The target was a DUF2087 domain-containing protein from Shouchella.

Target sequence: MKIGQLEKENIIRHFIGKDGRLKTIPAKFKKKLILLEHMLTGLEENIVYEEREINAHIQSFHDDFATIRRAWVETGFMERKEGRYTLVSPAKRPAFFNETN

Starting antibody Fv, numbered sequentially along each chain: VH: QVQLQQSGPRLVRPSQTLSLTCAISGDSISILFGSWSWIRQSPSRGLEWLGRTYFRNRGSNDYAVSVKSRITVNPDTSRNQFTLQLNSVTPEDTALYYCARAWASVLLTDYDGFAYWGQGTLVTVSS VL: QSALTQPASVSGSPGQSITISCTGTSSEVGSYDYWNWYQQHPDKAPKVLLYEVKPRSSGVSSRFSGSKSGNTASLTISGLQAEDQADYHCSSELNDEQPVFGGGTKLTVL

The predicted pose of the binder on its target:
Amino acid sequence: MKIGQLEKENIIRHFIGKDGRLKTIPAKFKKKLILLEHMLTGLEENIVYEEREINAHIQSFHDDFATIRRAWVETGFMERKEGRYTLVSPAKRPAFFNETN
Amino acid sequence: QVQLQQSGPRLVRPSQTLSLTCAISGDSISILFGSWSWIRQSPSRGLEWLGRTYFRNRGSNDYAVSVKSRITVNPDTSRNQFTLQLNSVTPEDTALYYCARAWASVLLTDYDGFAYWGQGTLVTVSS
Amino acid sequence: QSALTQPASVSGSPGQSITISCTGTSSEVGSYDYWNWYQQHPDKAPKVLLYEVKPRSSGVSSRFSGSKSGNTASLTISGLQAEDQADYHCSSELNDEQPVFGGGTKLTVL
Repeated sequence: MKIGQLEKENIIRHFIGKDGRLKTIPAKFKKKLILLEHMLTGLEENIVYEEREINAHIQSFHDDFATIRRAWVETGFMERKEGRYTLVSPAKRPAFFNETN
Repeated sequence: QVQLQQSGPRLVRPSQTLSLTCAISGDSISILFGSWSWIRQSPSRGLEWLGRTYFRNRGSNDYAVSVKSRITVNPDTSRNQFTLQLNSVTPEDTALYYCARAWASVLLTDYDGFAYWGQGTLVTVSS
Repeated sequence: QSALTQPASVSGSPGQSITISCTGTSSEVGSYDYWNWYQQHPDKAPKVLLYEVKPRSSGVSSRFSGSKSGNTASLTISGLQAEDQADYHCSSELNDEQPVFGGGTKLTVL
């Protein structure tokens, strides 16, 4: 089942500025998840990242890298073991967008 | 209102496994985010965080260095609960054990504290 | 030894103000605003008072306030009441993987 790709793109366009940075934090939880997922752009599967590399990646989108980094672990978008981070493939991520909430 | 209810034995013999359960009520664990921890308290060491699970990300469980080789925290989404298993206990593991939930960072706020606590289970390890 | 140091005890009289300190032993502890404070009455689980240095948890009196200077966080209780007699714990993180608690402070209201 496909979650509205056009809806995701519209949300990204509204909250992400021309410079690629997060302009404002949305109030709705679903929009927050879409933006969290968007900020993974540029990370690759099968690469083990050090925390400073993850921090630098997030800083291209948003200054509060610690909050985003922790949220990625909570959502299952990334795995963390002993300060090392790996991207979870889309097929293995929890299915947030199939729910009616 | 989210509530955490603990269960498990109060007496465990040395070398055995200590097993405790924390049942979650007031909301479904399947829509709740955050981390779910075990914390213990003793007169000699005070509050000591032991480990946590992220229900939606078991591959990222964290454990305190002092117990890392002996501890497992297991979520059970079907029963809205999580468990502590602490292997090879000694009398030094005698403590008041708490389960606790931290706020979810997925809300994109700078909040992270143990906002919800179980009632506590005093576990004595002795022969 | 804990990575967070608190005084073992403090005391004050009703109506007075007191401050409890919590000092990190490492510069990493002071890198972020992950300082929390908990109140614990006898035979009760801890209750979060403050998180991220200053914000109060829901239902917590404005008599409780927090601050941070360098790697030291402080809890101030103004207008002391008998009900404030309890143990107070600070917490922080060594890193994203290791929450840590201070040793706790017993507050006596005399």

All structures and effects on binding described here were computed predictions, and none was measured.

## Mutant 1

Heavy Ala104Tyr and light Tyr34Ala changed two marginal contacts: the alanine had grazed target Glu74, and the tyrosine target Ala66 and Arg70. With both applied, predicted binding was reduced relative to the starting design, which remained the current lead. No reliable pose emerged, but crowding at heavy 104 or lost bulk at light 34 may have contributed.

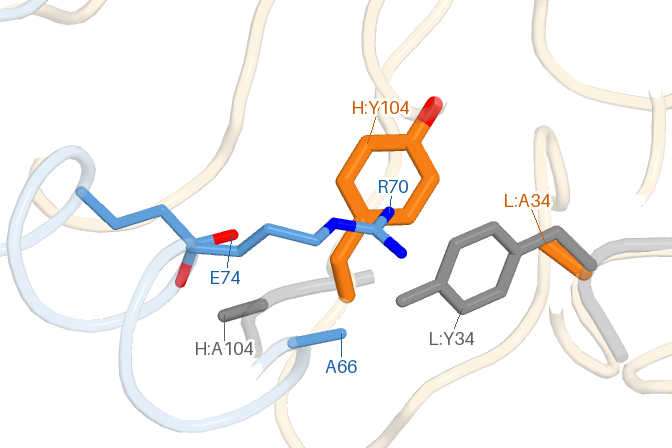
Heavy Ala104Tyr and light Tyr34Ala are overlaid on the earlier pose, with old side chains gray, new ones orange and target Ala66, Arg70 and Glu74 blue. Each close-up shows one of several predicted models, with close polar atoms joined by dashes; the text goes by what most predictions agree on, which may be fewer bonds.

## Mutant 2

Heavy Asn57Ile was paired with light Glu93Tyr. The asparagine, in CDR-H2, had hydrogen-bonded to the backbone of target Val73 and Met78 and rested against Gly76; the glutamate had formed a salt bridge with target Arg70. Due to these substitutions, the modelled interaction was severely undermined. The binder could not be placed reliably, perhaps partly because an isoleucine side chain cannot hydrogen-bond.

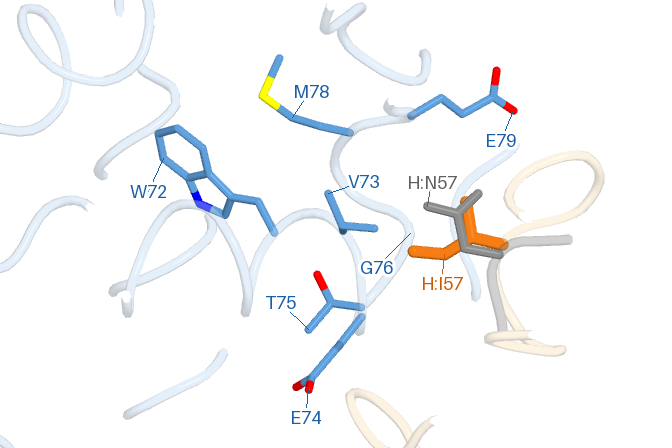
Heavy Asn57Ile is overlaid near target Val73, Gly76 and Met78.

## Mutant 3

Heavy Gly59Trp enlarged a residue that had brushed target Glu79, Arg80 and Lys81, while light Tyr34His changed the ring beside target Ala66 and Arg70. Compared with the current lead, this binder showed a large loss of predicted affinity. Its contacts were uncertain, though tryptophan may not have fitted a loop shaped around glycine.

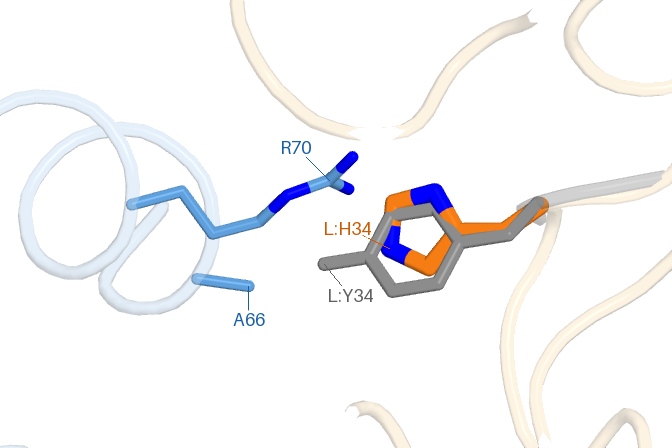
Light Tyr34His is overlaid beside target Ala66 and Arg70.

## Mutant 4

Heavy Ala104Ser and heavy Leu108Trp both lay in CDR-H3. The alanine had scarcely reached target Glu74, and the leucine had nestled against target Ile25, Lys32 and Leu36. Versus the current lead, the mutant was predicted to bind better, and both substitutions were carried forward.

The serine hydrogen-bonded to target Glu74, while the tryptophan kept the leucine's contacts and added target Thr67 and Ile68. Heavy Val106 also gained packing against target Ala71 and Glu74. A small donor for the carboxylate and a broader ring over a largely nonpolar patch could each have helped.

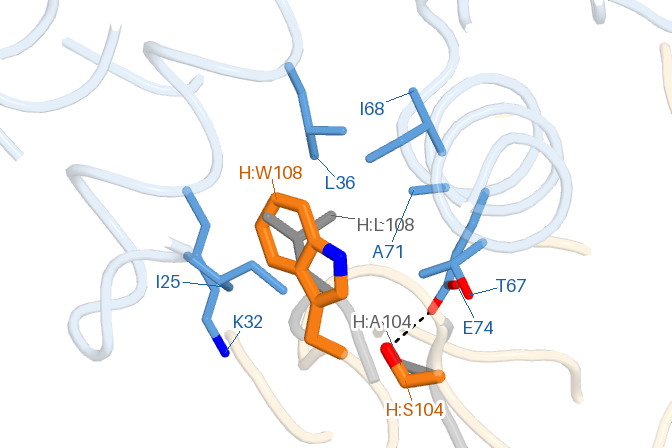
Heavy Leu108Trp and Ala104Ser appear with target Ile25, Lys32, Ile68 and Glu74.

## Mutant 5

Heavy Arg52Ser removed a positive charge near target Arg80, and heavy Val106Ala trimmed a side chain lying against target Phe29, Ala71 and Glu74. Against the target, this variant was predicted to perform far worse than the current lead. No dependable pose was found; lost packing may have outweighed any relief from repulsion.

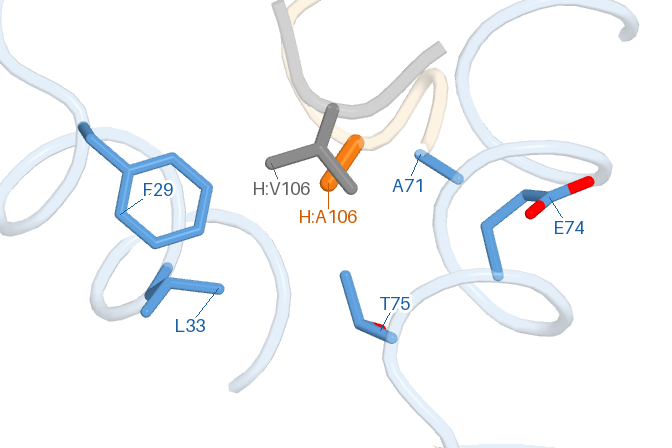
Heavy Val106Ala is shown with target Phe29, Ala71 and Glu74.

## Mutant 6

This mutant combined heavy Asn57Arg, heavy Trp108Ala and light Glu97Ile. The asparagine had bonded to the target backbone, the tryptophan had covered the patch around target Ile25, and the glutamate had paired with target Arg80 and bonded to the backbone of Glu82 and Gly83. With all three applied, expected binding was greatly reduced. The pose was unresolved, plausibly because three separate contact sites were disturbed together.

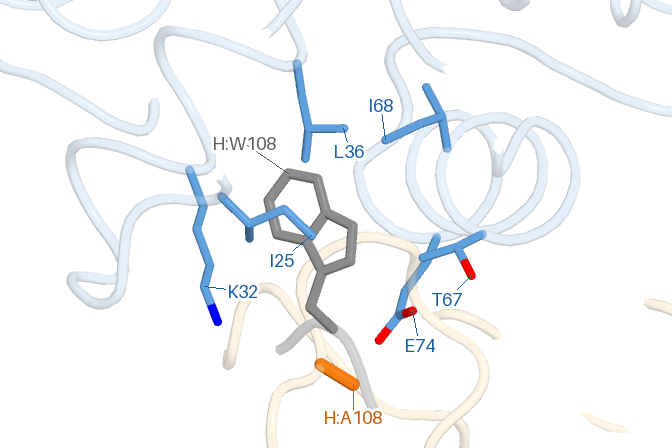
Heavy Trp108Ala is overlaid against target Ile25, Lys32, Leu36 and Ile68.

## Mutant 7

Heavy Asn57Ile and light Glu93Tyr returned, joined by light Tyr34Asp. The asparagine had held the target backbone, and both light residues had contacted target Arg70. Due to this combination, the predicted interaction was badly undermined. No clear pose resulted, and an added acid near that arginine apparently could not rescue the pair from mutant 2.

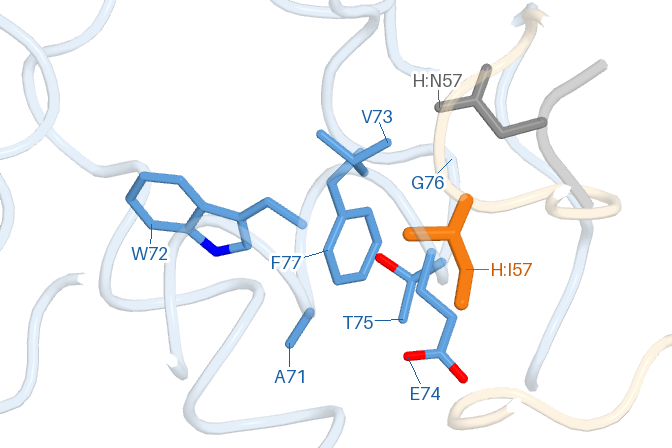
Heavy Asn57Ile is superimposed beside target Val73, Glu74 and Gly76.

## Mutant 8

Heavy Ser60Arg replaced a hydrogen-bond partner of the target Arg80 backbone, and heavy Val106Asn replaced the valine against target Phe29 and Ala71. Compared with the current lead, the binder showed a steep loss of computed affinity. Its placement was uncertain, but a positive charge near arginine and a polar amide against nonpolar groups were both plausible liabilities.

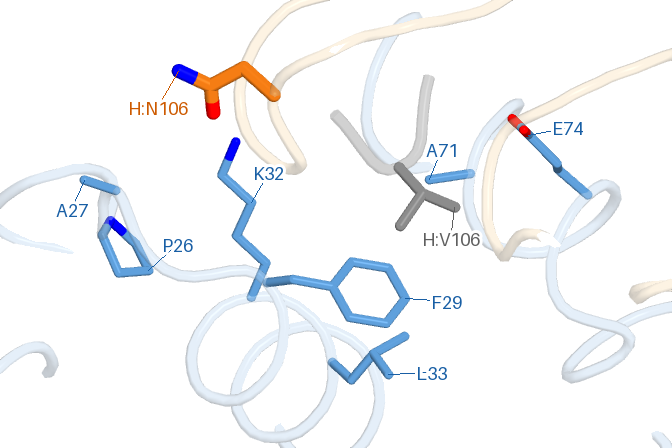
Heavy Val106Asn is overlaid near target Phe29, Ala71 and Glu74.

## Mutant 9

Heavy Ser60Glu and heavy Trp108Tyr altered the backbone contact at target Arg80 and the ring spanning target Ile25 and Ile68. Versus the current lead, the mutant was predicted to bind far worse. Without a trustworthy pose, the reasons were tentative: glutamate may have been too long despite its complementary charge, or tyrosine a poorer fit to the patch.

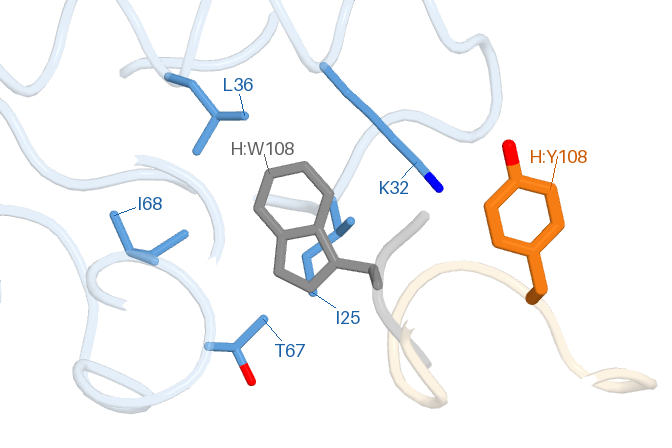
Heavy Trp108Tyr is overlaid against target Ile25, Lys32 and Ile68.

## Mutant 10

Heavy Asn57Gly removed the backbone-binding amide, while light Asp96Glu and light Glu97Asp exchanged the lengths of two CDR-L3 acids. The aspartate had paired with target Arg69 and Arg70, and the glutamate with target Arg80. This variant performed far worse than the current lead in the prediction. New contacts could not be assigned; with charge conserved, lost hydrogen bonds or altered loop geometry seemed likelier causes.

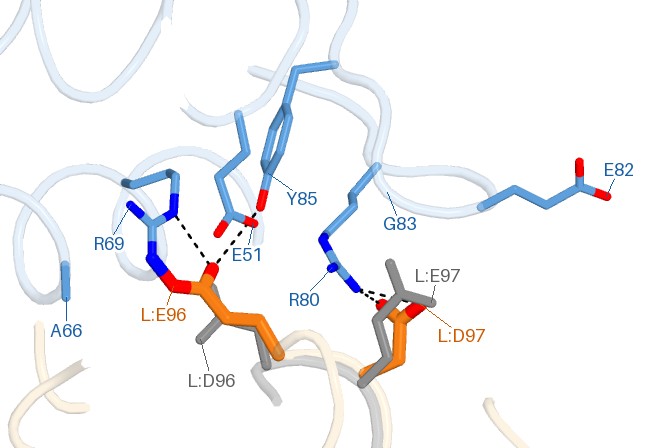
Light Asp96Glu and Glu97Asp appear with target Glu51, Arg69 and Arg80.

## Mutant 11

Heavy Asn57Tyr came with heavy Ser105Asn. The asparagine had sat against target Gly76, while the serine had touched target Arg70 and Ala71 and bonded through its own backbone to Glu74. With both applied, predicted binding was sharply reduced. No convincing pose emerged, and either larger side chain may have lacked room.

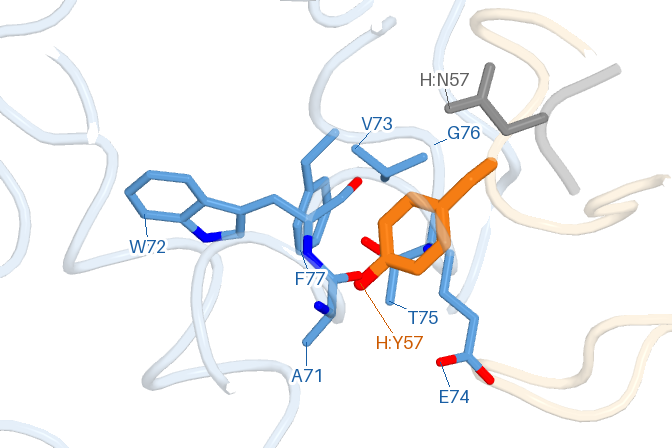
Heavy Asn57Tyr is overlaid near target Val73, Thr75 and Gly76.

## Mutant 12

Heavy Ser60Val removed the hydroxyl facing the target Arg80 backbone, and heavy Val106Ile lengthened the residue against target Phe29 and Ala71. Due to these substitutions, the modelled interaction was strongly undermined. The complex was poorly defined, so a lost hydrogen bond could not be distinguished from overpacking.

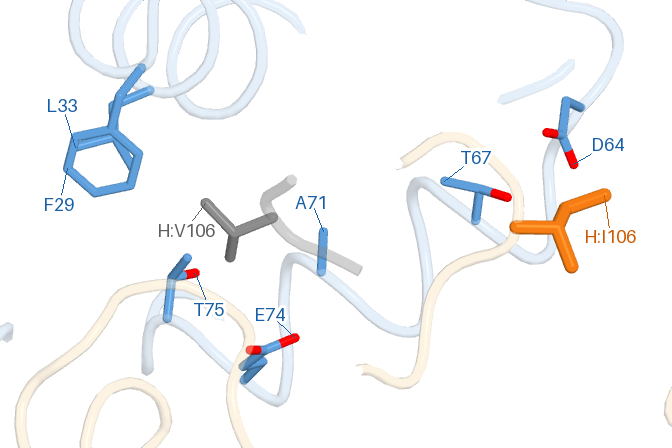
Heavy Val106Ile is overlaid among target Phe29, Ala71 and Thr75.

## Mutant 13

Heavy Asn57Tyr and heavy Ser60Tyr replaced the CDR-H2 residues bonded to the backbone of target Val73, Met78 and Arg80. Compared with the current lead, the binder showed a large drop in predicted affinity. It had no settled pose, possibly because two bulky rings prevented the loop's close approach.

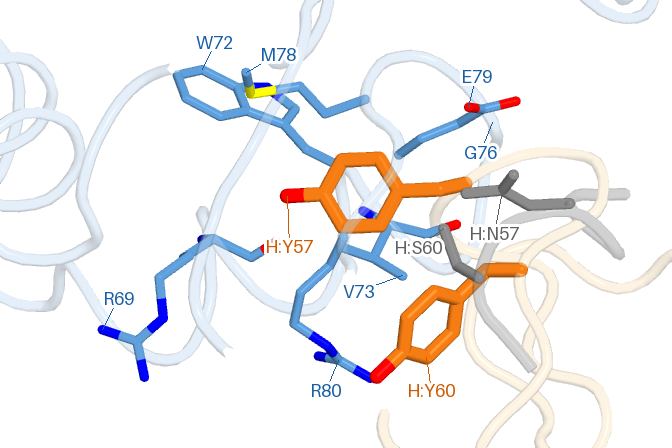
Heavy Asn57Tyr and Ser60Tyr are overlaid near target Val73, Met78 and Arg80.

## Mutant 14

Heavy Gly34Asn accompanied heavy Ser60Tyr. The glycine's backbone, in CDR-H1, had hydrogen-bonded to target Glu74, and the serine had bonded to the target Arg80 backbone. Versus the current lead, this mutant was expected to bind far worse. Its contacts remained undetermined, though added bulk could have disrupted either bond.

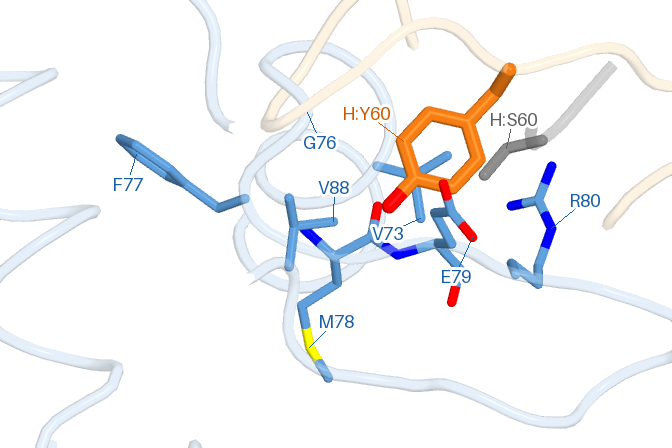
Heavy Ser60Tyr is overlaid beside target Met78, Glu79 and Arg80.

## Mutant 15

Heavy Thr109Glu and light Asn95Asp put acids at two positions without persistent target contacts. The variant was predicted to perform better than the current lead and took its place.

Neither new residue engaged the target steadily, so direct contacts did not explain the gain. Light Glu97 gained a salt bridge to target Arg69 and packing against Arg70, and heavy Val106 reached target Thr75. Light Asp96 lost both its bridge to target Arg69 and its proximity to like-charged Glu51, while heavy Asp62 lost its bridge to target Arg80. Extra negative charge may have suited this arginine-rich surface from a distance.

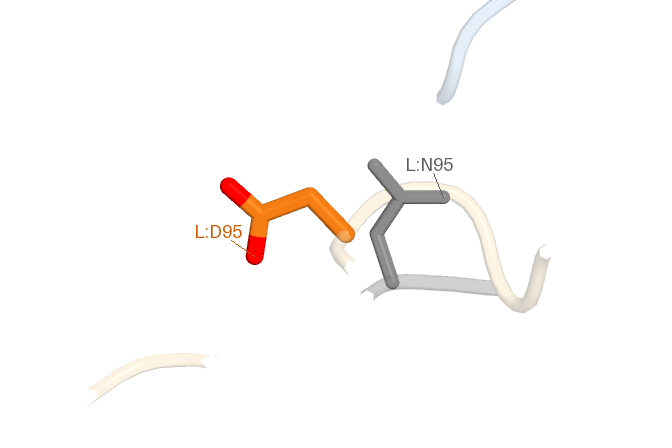
Light Asn95Asp is shown with the old binder overlaid on the new pose and no target residue near enough to draw.

## Mutant 16

Heavy Ser105Glu was combined with light Glu97Asp. The serine had lain against target Thr67, Arg70 and Ala71; the glutamate had bridged target Arg69, Arg70 and Arg80, close to Glu51. With both applied, predicted binding was reduced.

Heavy Glu105 kept its backbone bond to target Glu74 but packed only against Ala71. Light Asp97 retained all three salt bridges without packing against target Arg80, and light Asp96 again approached target Glu51. A poor fit of glutamate against the target helix was one plausible cause.

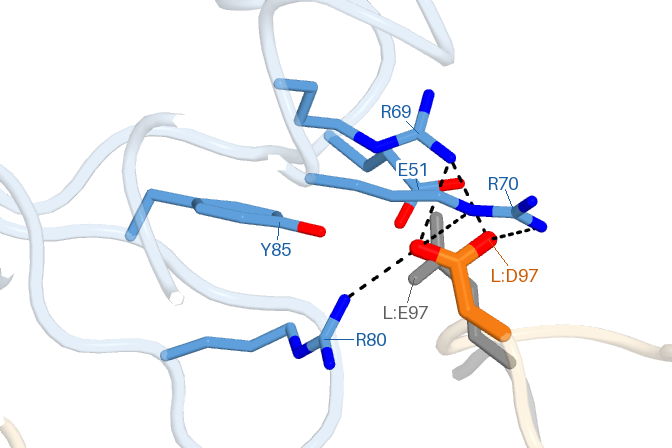
Light Glu97Asp is shown with target Glu51, Arg69, Arg70 and Arg80.

## Mutant 17

Heavy Ser104His and heavy Trp108Tyr replaced the hydroxyl bonded to target Glu74 and the ring over target Ile25, Lys32, Thr67 and Ile68. Due to this pair, the computed interaction was severely undermined. No reliable pose was obtained, but the result echoed mutants 1 and 9, suggesting little room at heavy 104, a poor tyrosine fit at heavy 108, or both.

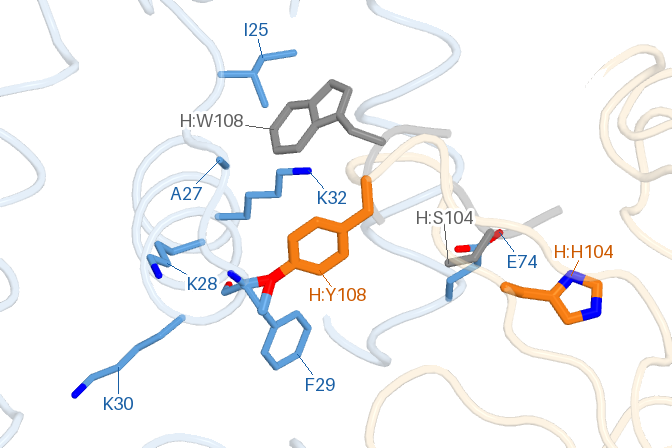
Heavy Trp108Tyr and Ser104His appear with target Ile25, Phe29, Lys32 and Glu74.

## Mutant 18

Light Ser57Ala, light Glu93Leu and light Glu97Asp came together. The serine had made no lasting contact, light Glu93 had paired with target Arg70, and light Glu97 with target Arg69, Arg70 and Arg80. Compared with the current lead, this binder showed a gain in predicted affinity, and all three substitutions were kept.

Light Ala57 made no steady contact, and light Leu93 only grazed target Arg70, so the old salt bridge appeared dispensable. Light Asp97 kept three bridges while avoiding target Glu51, although light Asp96 moved near that acid and packed against target Arg80. Heavy Phe33 lost its packing against target Glu74. Less crowding of acids within CDR-L3 may have helped, but no substitution was tested alone.

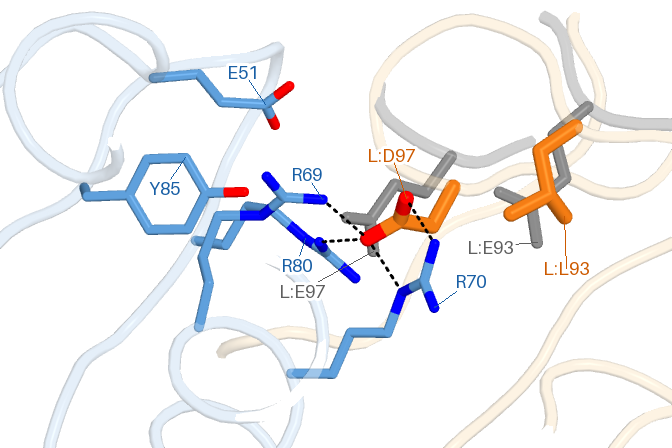
Light Glu97Asp and Glu93Leu appear with target Glu51, Arg69, Arg70 and Arg80.

## Final design and lessons

Mutant 18 was the best overall, with predicted binding far better than that of the starting design. It carried heavy Ala104Ser, Leu108Trp and Thr109Glu, and light Ser57Ala, Glu93Leu, Asn95Asp and Glu97Asp.

Final sequence: VH: QVQLQQSGPRLVRPSQTLSLTCAISGDSISILFGSWSWIRQSPSRGLEWLGRTYFRNRGSNDYAVSVKSRITVNPDTSRNQFTLQLNSVTPEDTALYYCARAWSSVLWEDYDGFAYWGQGTLVTVSS VL: QSALTQPASVSGSPGQSITISCTGTSSEVGSYDYWNWYQQHPDKAPKVLLYEVKPRASGVSSRFSGSKSGNTASLTISGLQAEDQADYHCSSLLDDDQPVFGGGTKLTVL

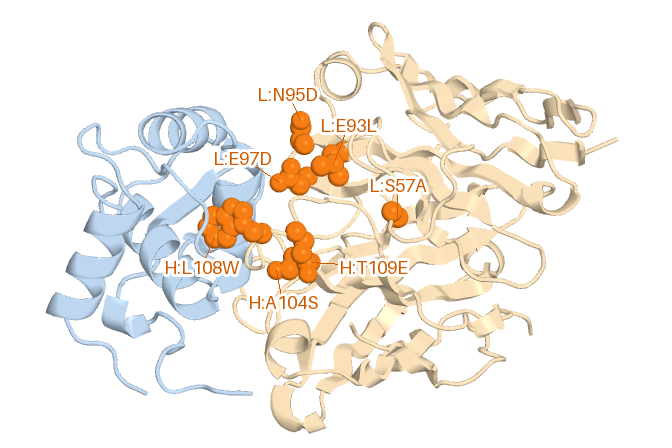
The final complex is shown with the target pale blue, the binder pale orange and the substituted side chains as orange spheres.

Because substitutions always came in groups, preferences at single positions remained inferences. In CDR-H3, the predictions favored serines at heavy 104 and 105 beside target Glu74, valine at heavy 106 against target Phe29 and Ala71, and tryptophan at heavy 108 across target Ile25, Lys32, Thr67 and Ile68. They also favored keeping heavy Gly34, Asn57 and Ser60 for close hydrogen bonds, and acids at light 97 and heavy 112 facing the target's arginines. Light 93 tolerated leucine.

The changes to avoid, as predicted, were replacing heavy Asn57, Ser60 or Val106, enlarging the serines at heavy 104 or 105, and putting alanine or tyrosine at heavy 108.